The target was a phospholipid/glycerol acyltransferase domain-containing protein from Bacteroidota.

Target sequence: MKGFCRFLLKLMGWTVVGEPAPVNKCIIIGVPHTSAWDFVISWLFYTSKGAVANILIKKEFFFWPIGYFIRKMGGLPIDRSKGANVIRQTIQLINKRERIHLALTPEGTRSLNKRWKAGFHIISKETGIPVYLGYFDWGRKEISVGEPFELSDNAQDDIKRMKDFYREKGIKGKFPELFTTDY

Starting binder sequence: SAALMLAIFALVILDQAADDADDDDDDDDEDGDKPIIYWLEDEIEIVEFLLAIFDASGDEEYKDLKRYLRKRLPRVKRKLRRVKRRKRRRQQ

Structure prediction before any mutation:
């Protein structure tokens, strides 16, 4: 498993910068997210290091036998139907587990979106788990969990600081016109 | 196997993304087809990548998966052509 994932990353030209987050529980921000390849590369990264990253998957995909494989690969079921509270469900998932490295995309979509979602901030404040500024840089072909990011009490100020970090780093998505760090 | 797990993961990601695209607000019609074109090109690339892995193996136990991928690929390519034609008509 590790060797297969490491080989594929090398074949695709991707460089892993650093290691999986050195904690039991965390949120890993995934920016910029413009392509389904972003999830594939992320999975290859963590698996190449013998770790499991978690992502939220619509509960409708968790039928046998597919559901078994999704869970083994780090997928966690979430109810996204109208009226469902995704943040509360996510907090419950975090509180029930001893280990979770949850990848979240504040953009919320693979399209251009200036209005980044603050769910990660609420989740981190309520659970006490750290946030890492992860990135998929298609310009340099680099992937990393980044550095821990200290949250303030103001989610919108934090999002602005996050945008500044990614802009200064020069991070590019696979489809650069679908990504913005504009306020 | 690692290859089978990768294929299941990739297909679930693609199917979830397709569901999200159907549910997304697309009020911006002028550029509304641009993200869809990119996403369909992604899917073609990923499906072709998976086929290359499983064709190289020659393993008969993946016969049904390869058949599924070979059926999926032309469907995605046809959808991409339709979206591209729709975009050209809007620009004329």
């Amino acid at each position: 498993m590790k060797g297969f994932c490491r080989f594929l990353l090398k074949l695709m030209g991707w460089t892993v910068v650093g290691e999986p987050a050195p904690v039991n529980k965390c949120i890993i921000i995934g920016v910029p997210h413009t392509s389904a390849w972003d999830f594939v590369i992320s999975w290859l990264f963590y698996t190449s290091k013998g770790a499991v990253a978690n992502i939220l998957i619509k509960k409708e995909f968790f039928f046998w036998p597919i559901g078994y494989f999704i869970r083994k690969m780090g997928g966690l079921p979430i109810d996204r139907s109208k009226g469902a509270n995704v943040i509360r469900q996510t907090i419950q998932l975090i509180n029930k587990r001893e280990r979770i490295h949850l990848a979240l995309t504040p953009e919320g979509t693979r399209s251009l979106n200036k209005r980044w979602k603050a769910g990660f901030h609420i989740i981190s404040k309520e659970t006490g788990i750290p946030v890492y500024l992860g990135y998929f840089d298609w310009g340099r072909k680099e992937i990393s969990v980044g550095e821990p990011f200290e949250l303030s009490d103001n989610a919108q100020d934090d999002i602005k600081r996050m945008k500044d970090f990614y802009r200064e780093k020069g991070i590019k998505g696979k489809f650069p016109e679908l990504f913005t760090t504009d306020y | 196997s690692a290859a089978l797990m990768l294929a299941i993961f990739a297909l679930v990601i693609l199917d979830q993304a397709a569901d999200d695209a159907d549910d997304d607000d697309d009020d911006d019609d002028e550029d509304g087809d641009k993200p869809i074109i990119y996403w369909l090109e992604d899917e073609i690339e990923i499906v072709e990548f998976l086929l290359a892995i499983f064709d190289a193996s020659g393993d008969e136990e993946y016969k049904d998966l390869k058949r599924y991928l070979r059926k999926r690929l032309p469907r995605v390519k046809r959808k991409l052509r339709r979206v591209k034609r729709r975009k050209r008509r809007r620009q004329q």

Every structure and binding effect described here was computed, and none was measured.

The first variant combined Leu6Glu and Pro35Ala and was a much poorer predicted binder than the starting design. In the binder's first helix, Leu6 had packed against target Phe4 and Trp43. Glutamate kept Trp43 but exchanged Phe4 for Met1, and its charge probably suited these nonpolar neighbors badly. Ala35, in the second helix, kept target Leu178 and added Ser111. The pose also shifted, obscuring each substitution's share.

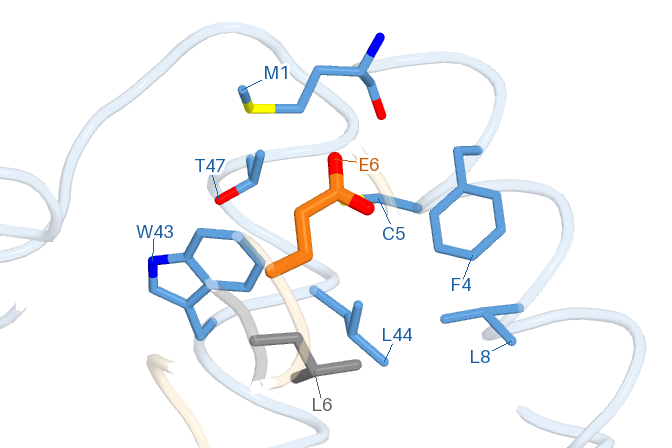
Leu6Glu near target Phe4 and Trp43, with the old side chain gray, the new one orange and target residues blue. These views use one predicted model apiece and draw its polar contacts as dashes; the text goes by what most predictions agree on, which may be fewer bonds.

With Ala10Phe and Asp42Glu, the binder was expected to be far weaker than the incumbent, still the starting design. Phe10 packed against target Val40, which alanine had only grazed. In the second helix, Glu42 kept aspartate's hydrogen bonds to target Ser35 and the Ala36 backbone and its salt bridge to Lys174, adding another to Arg110. Binder Phe9 lost target Phe39, but the contacts did not readily explain so large a decline.

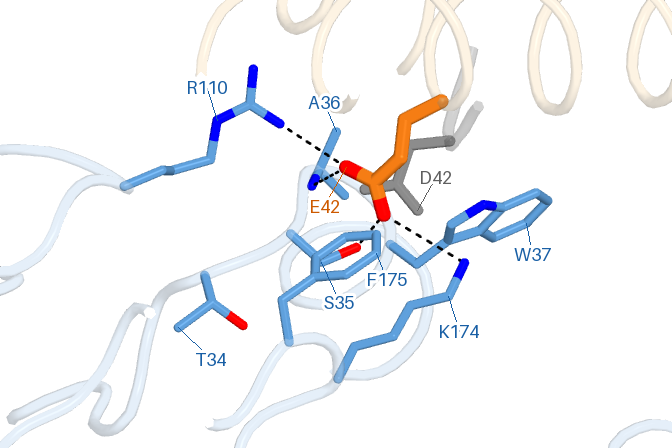
Asp42Glu among target Ser35, Ala36, Arg110 and Lys174.

Met5Val with Glu45Gln gave a much poorer predicted binder. Met5 had reached target Met1, Lys72 and Met73, whereas the shorter valine met Phe4 and Trp43 in a displaced pose. Gln45 still hydrogen-bonded to target Trp37 but, being neutral, could not keep the salt bridge to Lys174.

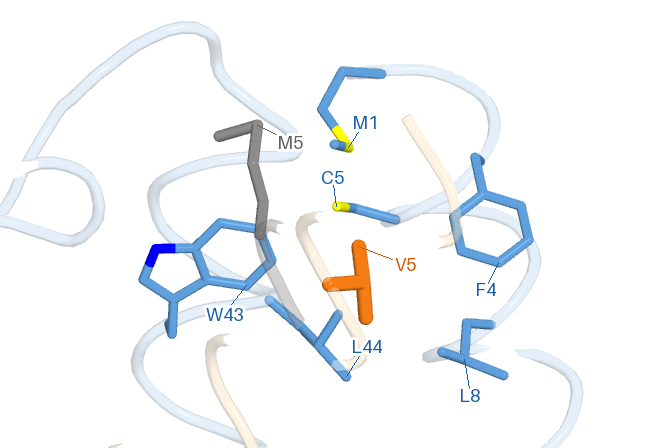
Met5Val near target Met1, Phe4 and Trp43, with the old binder overlaid on the new pose.

The variant carrying Ala2Pro, Asp20Ser and Glu45Asp was expected to bind about as well as the incumbent, which stayed. Proline, at the start of the first helix, touched target Met1 and Phe4 as alanine had. Ser20 gave up a salt bridge to target Lys58, and Asp45 lost the hydrogen bond to target Trp37 while keeping its packing and the Lys174 bridge. Neither lost bond seemed essential here.

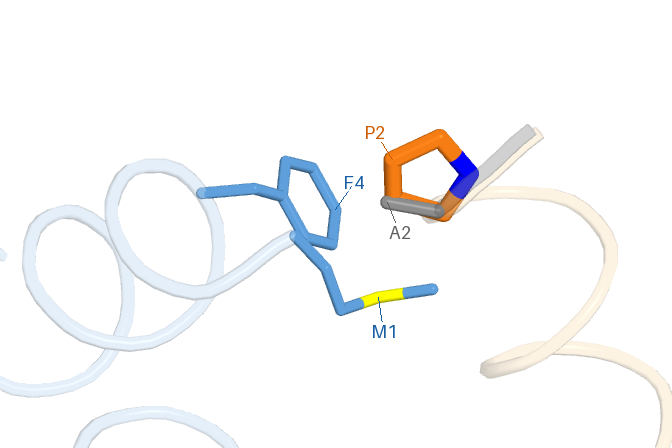
Ala2Pro beside target Met1 and Phe4.

Asp19Leu, Tyr38Met and Trp39Gln together made a far weaker predicted binder. Met38 still lay against target Phe175, Glu177 and Leu178 but lacked the hydroxyl that had bonded to Glu177. Gln39 packed on target Arg110 as tryptophan had, and Leu19 lost aspartate's faint contact with target Lys58 and Phe61. Binder Gln16 also lost its bond to the Lys58 backbone, so missing hydrogen bonds may have contributed.

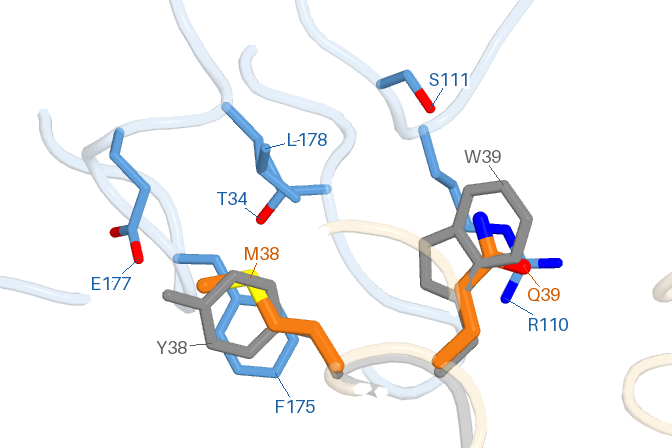
Tyr38Met and Trp39Gln near target Arg110, Phe175, Glu177 and Leu178.

The combination of Val12Gly, Trp39Asn and Ile46Leu was expected to be a much weaker binder. Val12 had sat against target Ile57, Phe61 and Ile70. Glycine offered this hydrophobic patch almost nothing and also tends to destabilize helices, making it a likely cause. Asn39 only brushed target Arg110, while Leu46 kept target Trp37 and traded Ala36 for Val40.

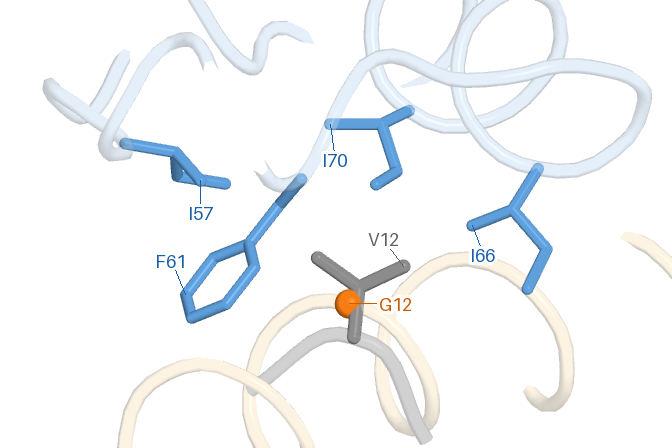
Val12Gly facing target Ile57, Phe61 and Ile70.

Pairing Phe9Tyr with Trp39Asn produced a better predicted binder, which became the incumbent. Tyrosine preserved the ring's contacts with target Phe39, Trp43, Ile55 and Met73. This time Asn39 hydrogen-bonded to target Arg110, as did the backbone of binder Ala17. Polar partners may have suited that arginine better than tryptophan packing did, although neither substitution was tested alone.

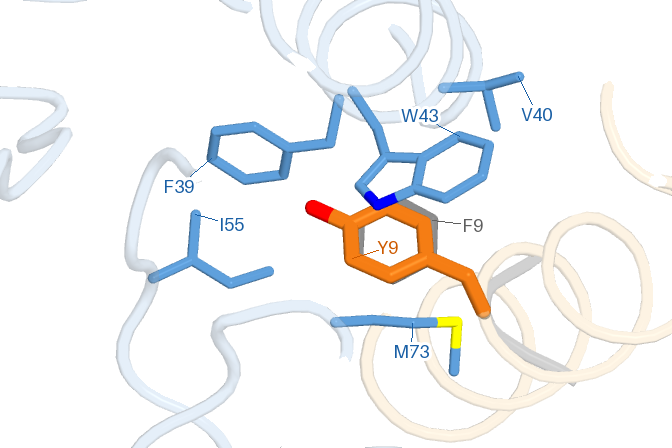
Phe9Tyr among target Phe39, Trp43, Ile55 and Met73.

Asn39Gln, Glu45Asp and Ile46Val left the variant a far poorer predicted binder than the new incumbent. The longer Gln39 bonded to target Ser111 instead of Arg110, and binder Ala17 lost its Arg110 bond too. Asp45 kept target Trp37 but dropped the Lys174 salt bridge, while Val46 retained target Ala36 and Trp37. Since Asp45 had been tolerated earlier, releasing the arginine was a plausible part of the cost.

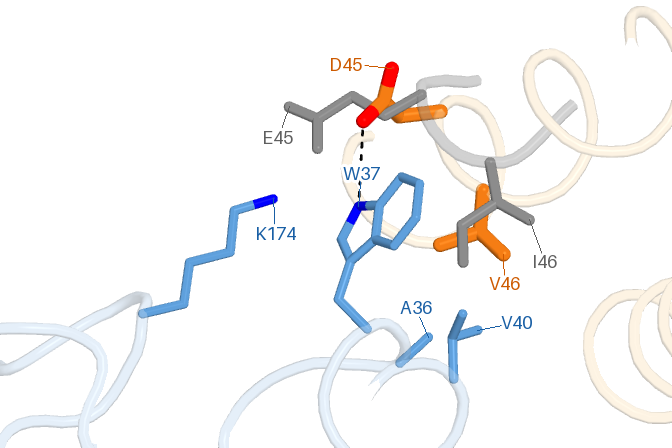
Ile46Val and Glu45Asp near target Ala36, Trp37 and Lys174.

A variant with Ala3Gln, Tyr38Trp and Asp42Glu was expected to be a weaker binder. Gln3 made firmer contact with target Phe4 than alanine had. Trp38 preserved tyrosine's packing without its bond to target Glu177, and Glu42 no longer bonded to the target Ala36 backbone. Binder Ala17 again released target Arg110. Larger side chains apparently did not compensate for the lost polar contacts.

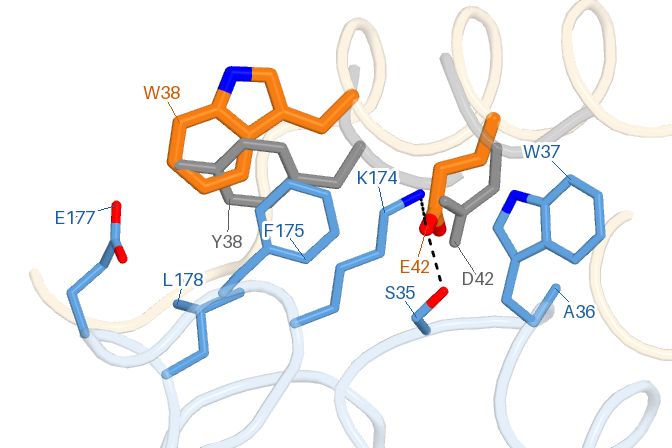
Asp42Glu and Tyr38Trp near target Ser35, Ala36, Phe175 and Glu177.

Met5Tyr, Tyr38Val and Asp42Ser yielded a much poorer predicted binder. No reliable pose emerged, so the new contacts could not be read. The substitutions had replaced a flexible methionine against target Met1, Trp43, Lys72 and Met73, removed the hydroxyl serving target Glu177, and neutralized a partner of target Lys174.

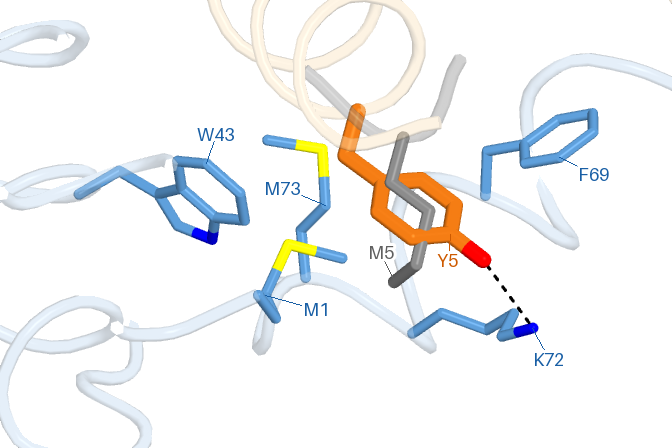
Met5Tyr near target Met1, Trp43, Lys72 and Met73.

With Ala21Ile, Asp23Glu and Asp25His, the design was expected to be a stronger binder, and it replaced the incumbent. Toward the end of the first helix, Ile21 packed against target Arg110, where alanine had made no lasting contact. Glu23 formed a salt bridge with target Lys58, which the shorter aspartate had scarcely reached. Loop position 25 had no stable target contact before or after. Extra reach at 21 and 23 was the likeliest explanation, though their effects were not separated.

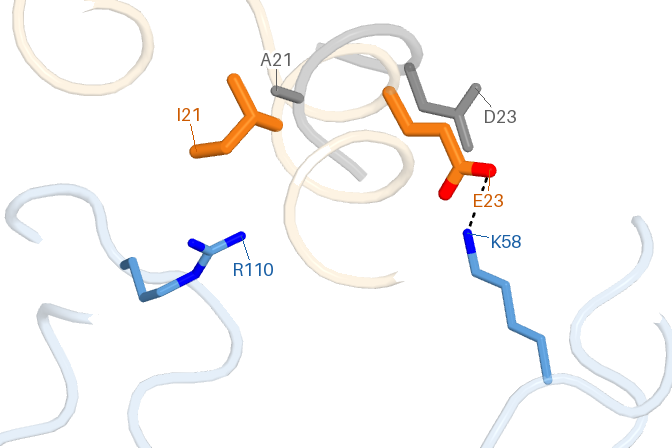
Asp23Glu and Ala21Ile beside target Lys58 and Arg110.

Against this incumbent, Leu6Ile, Ile21Trp and Phe49Tyr gave a far weaker predicted binder. Ile6 kept target Phe4 and Trp43 but lost Leu44, and Trp21 lay against target Ser111 instead of Arg110. In the second helix, Tyr49 held only target Trp37, where phenylalanine had also covered Leu8 and Met12. Its hydroxyl may have fitted that nonpolar surface poorly.

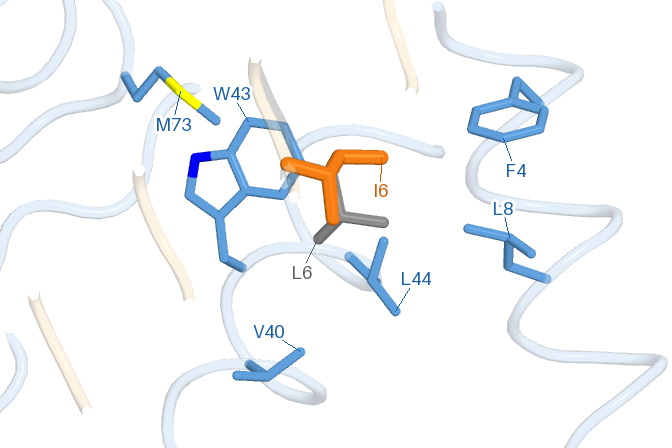
Leu6Ile near target Phe4, Trp43 and Leu44.

The variant bearing Met5Trp, Tyr9Val and Ala10Ser was a much poorer predicted binder. Trp5 gained target Trp43 and Phe69 but lost Met73. Val9 kept target Trp43 and Met73 without reaching Ile55, and Ser10, like alanine, hardly met target Val40. The bridge from binder Glu23 to target Lys58 also vanished. Bulk at position 5 apparently could not replace the ring at 9.

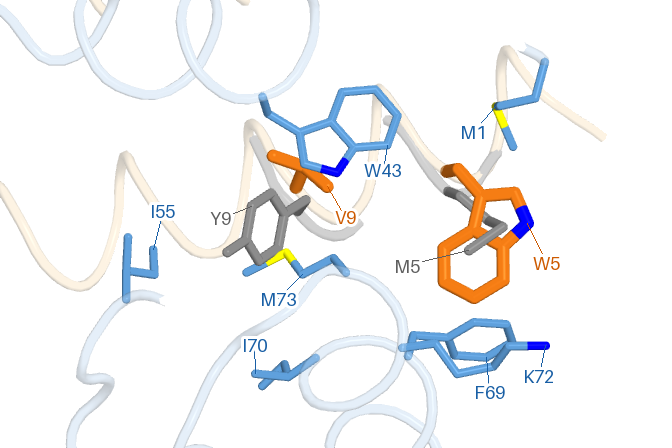
Met5Trp and Tyr9Val among target Trp43, Ile55, Phe69 and Met73.

Tyr9Ser, Tyr38Arg and Glu45Arg were expected to make the binder far weaker. The complex could not be modelled with confidence. Both aromatic rings had been removed, and position 45, formerly paired with target Lys174, now shared its positive charge. Any of these changes could have been damaging.

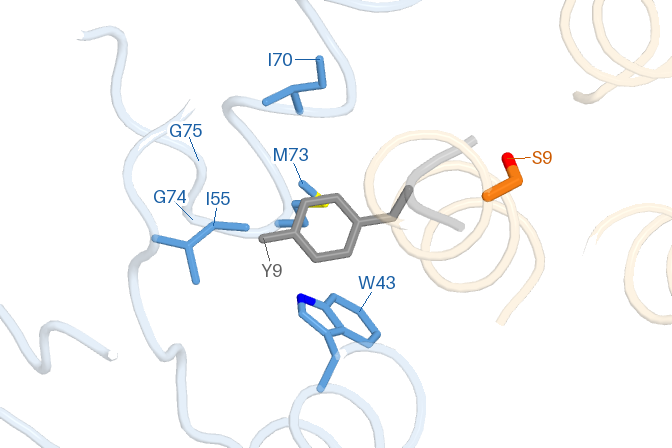
Tyr9Ser near target Trp43, Ile55 and Met73.

A poorer predicted binder came from Asp19Glu, Tyr38Met and Phe49Met. Glu19 kept the salt bridge that aspartate now made with target Lys58 and added packing on Phe61. However, Met38 again lacked the bond to target Glu177, and Met49 kept target Trp37 but lost Leu8 and Met12. Flexible methionines seemed to be incomplete replacements for these rings.

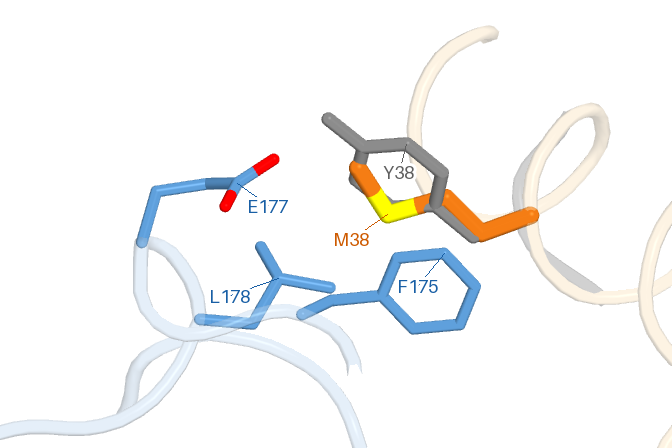
Tyr38Met against target Phe175, Glu177 and Leu178.

Met5Thr with Tyr38Asp was expected to be a weaker binder. Thr5 retained target Met1 and Met73, exchanging Lys72 for Trp43. Asp38 kept target Phe175, lost Leu178 and placed a negative charge beside Glu177, probably turning attraction into repulsion. Target Arg110 gained a bridge to binder Asp42 but lost binder Ala17 and Ile21.

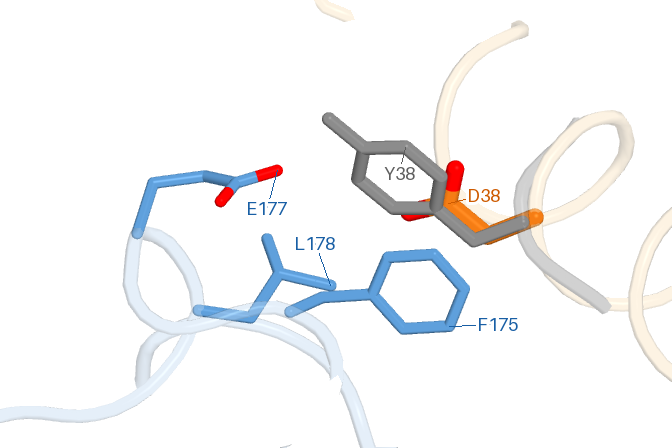
Tyr38Asp beside target Phe175, Glu177 and Leu178.

Ala17Gln, Ile46Tyr and Phe49Tyr resulted in a far poorer predicted binder. Gln17 bonded to target His33 and Arg110, where alanine had offered only a backbone bond. Tyr46 kept target Trp37 and traded Ala36 for Val40, while Tyr49 lost target Met12 and merely skimmed Leu8 and Trp37. Weakened hydrophobic packing may have outweighed the polar gain.

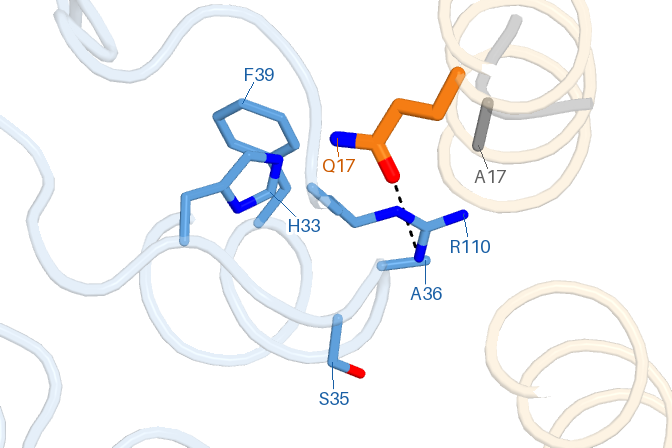
Ala17Gln near target His33 and Arg110.

The variant with Tyr9Asp, Ala17Leu and Asp24Phe was expected to be a much weaker binder. Asp9 kept only target Met73, losing Trp43 and Ile55 and leaving a charge in a hydrophobic site. Leu17 lost the backbone bond to target Arg110, and Phe24 made no lasting contact where aspartate had bonded to target Thr109. All three plausibly contributed.

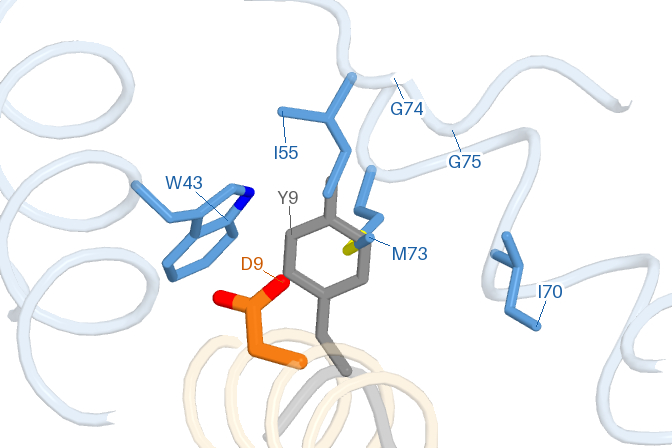
Tyr9Asp near target Trp43, Ile55 and Met73.

The best design overall, a better predicted binder than the start and with a confidently modelled interface, carried Phe9Tyr, Ala21Ile, Asp23Glu, Asp25His and Trp39Asn.

Final binder sequence: SAALMLAIYALVILDQAADDIDEDHDDDDEDGDKPIIYNLEDEIEIVEFLLAIFDASGDEEYKDLKRYLRKRLPRVKRKLRRVKRRKRRRQQ

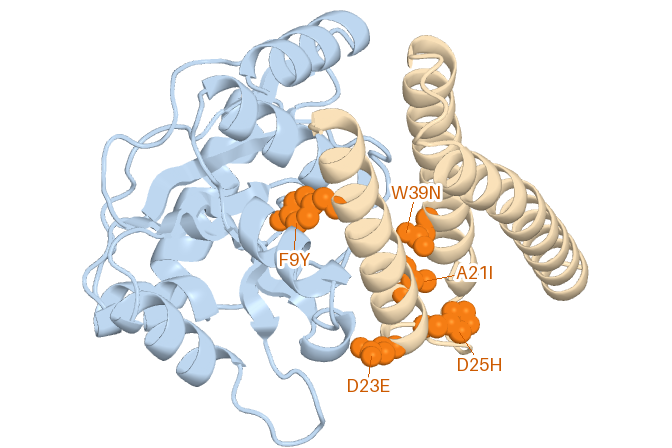
The final complex, with the target pale blue, the binder pale orange and side chains that differ from the start as orange spheres.

Because substitutions always came in groups, preferences at single positions remained inferences. The predictions favored a hydrophobic face on the binder's first helix: Met5 against target Met1, Lys72 and Met73, Leu6 against target Phe4, Trp43 and Leu44, an aromatic ring at 9 against target Trp43, Ile55 and Met73, and Val12 against target Ile57, Phe61 and Ile70. On the second helix, they favored Ile46 and Phe49 around target Trp37.

Polar contacts complemented this packing. The predictions favored acidic binder residues, including Glu23, near target Lys58, and binder Asn39, Ile21 and the Ala17 backbone around target Arg110. Binder Tyr38 supplied both a ring and a hydroxyl for target Phe175, Glu177 and Leu178, while binder Asp42 and an acid at 45 paired with target Lys174. Changes to avoid, by these predictions, were charges at binder positions 6 or 9, small residues at 9 or 12, replacement of Met5, Tyr38 or Phe49, glutamate at 42, and loss of the negative charge at 45.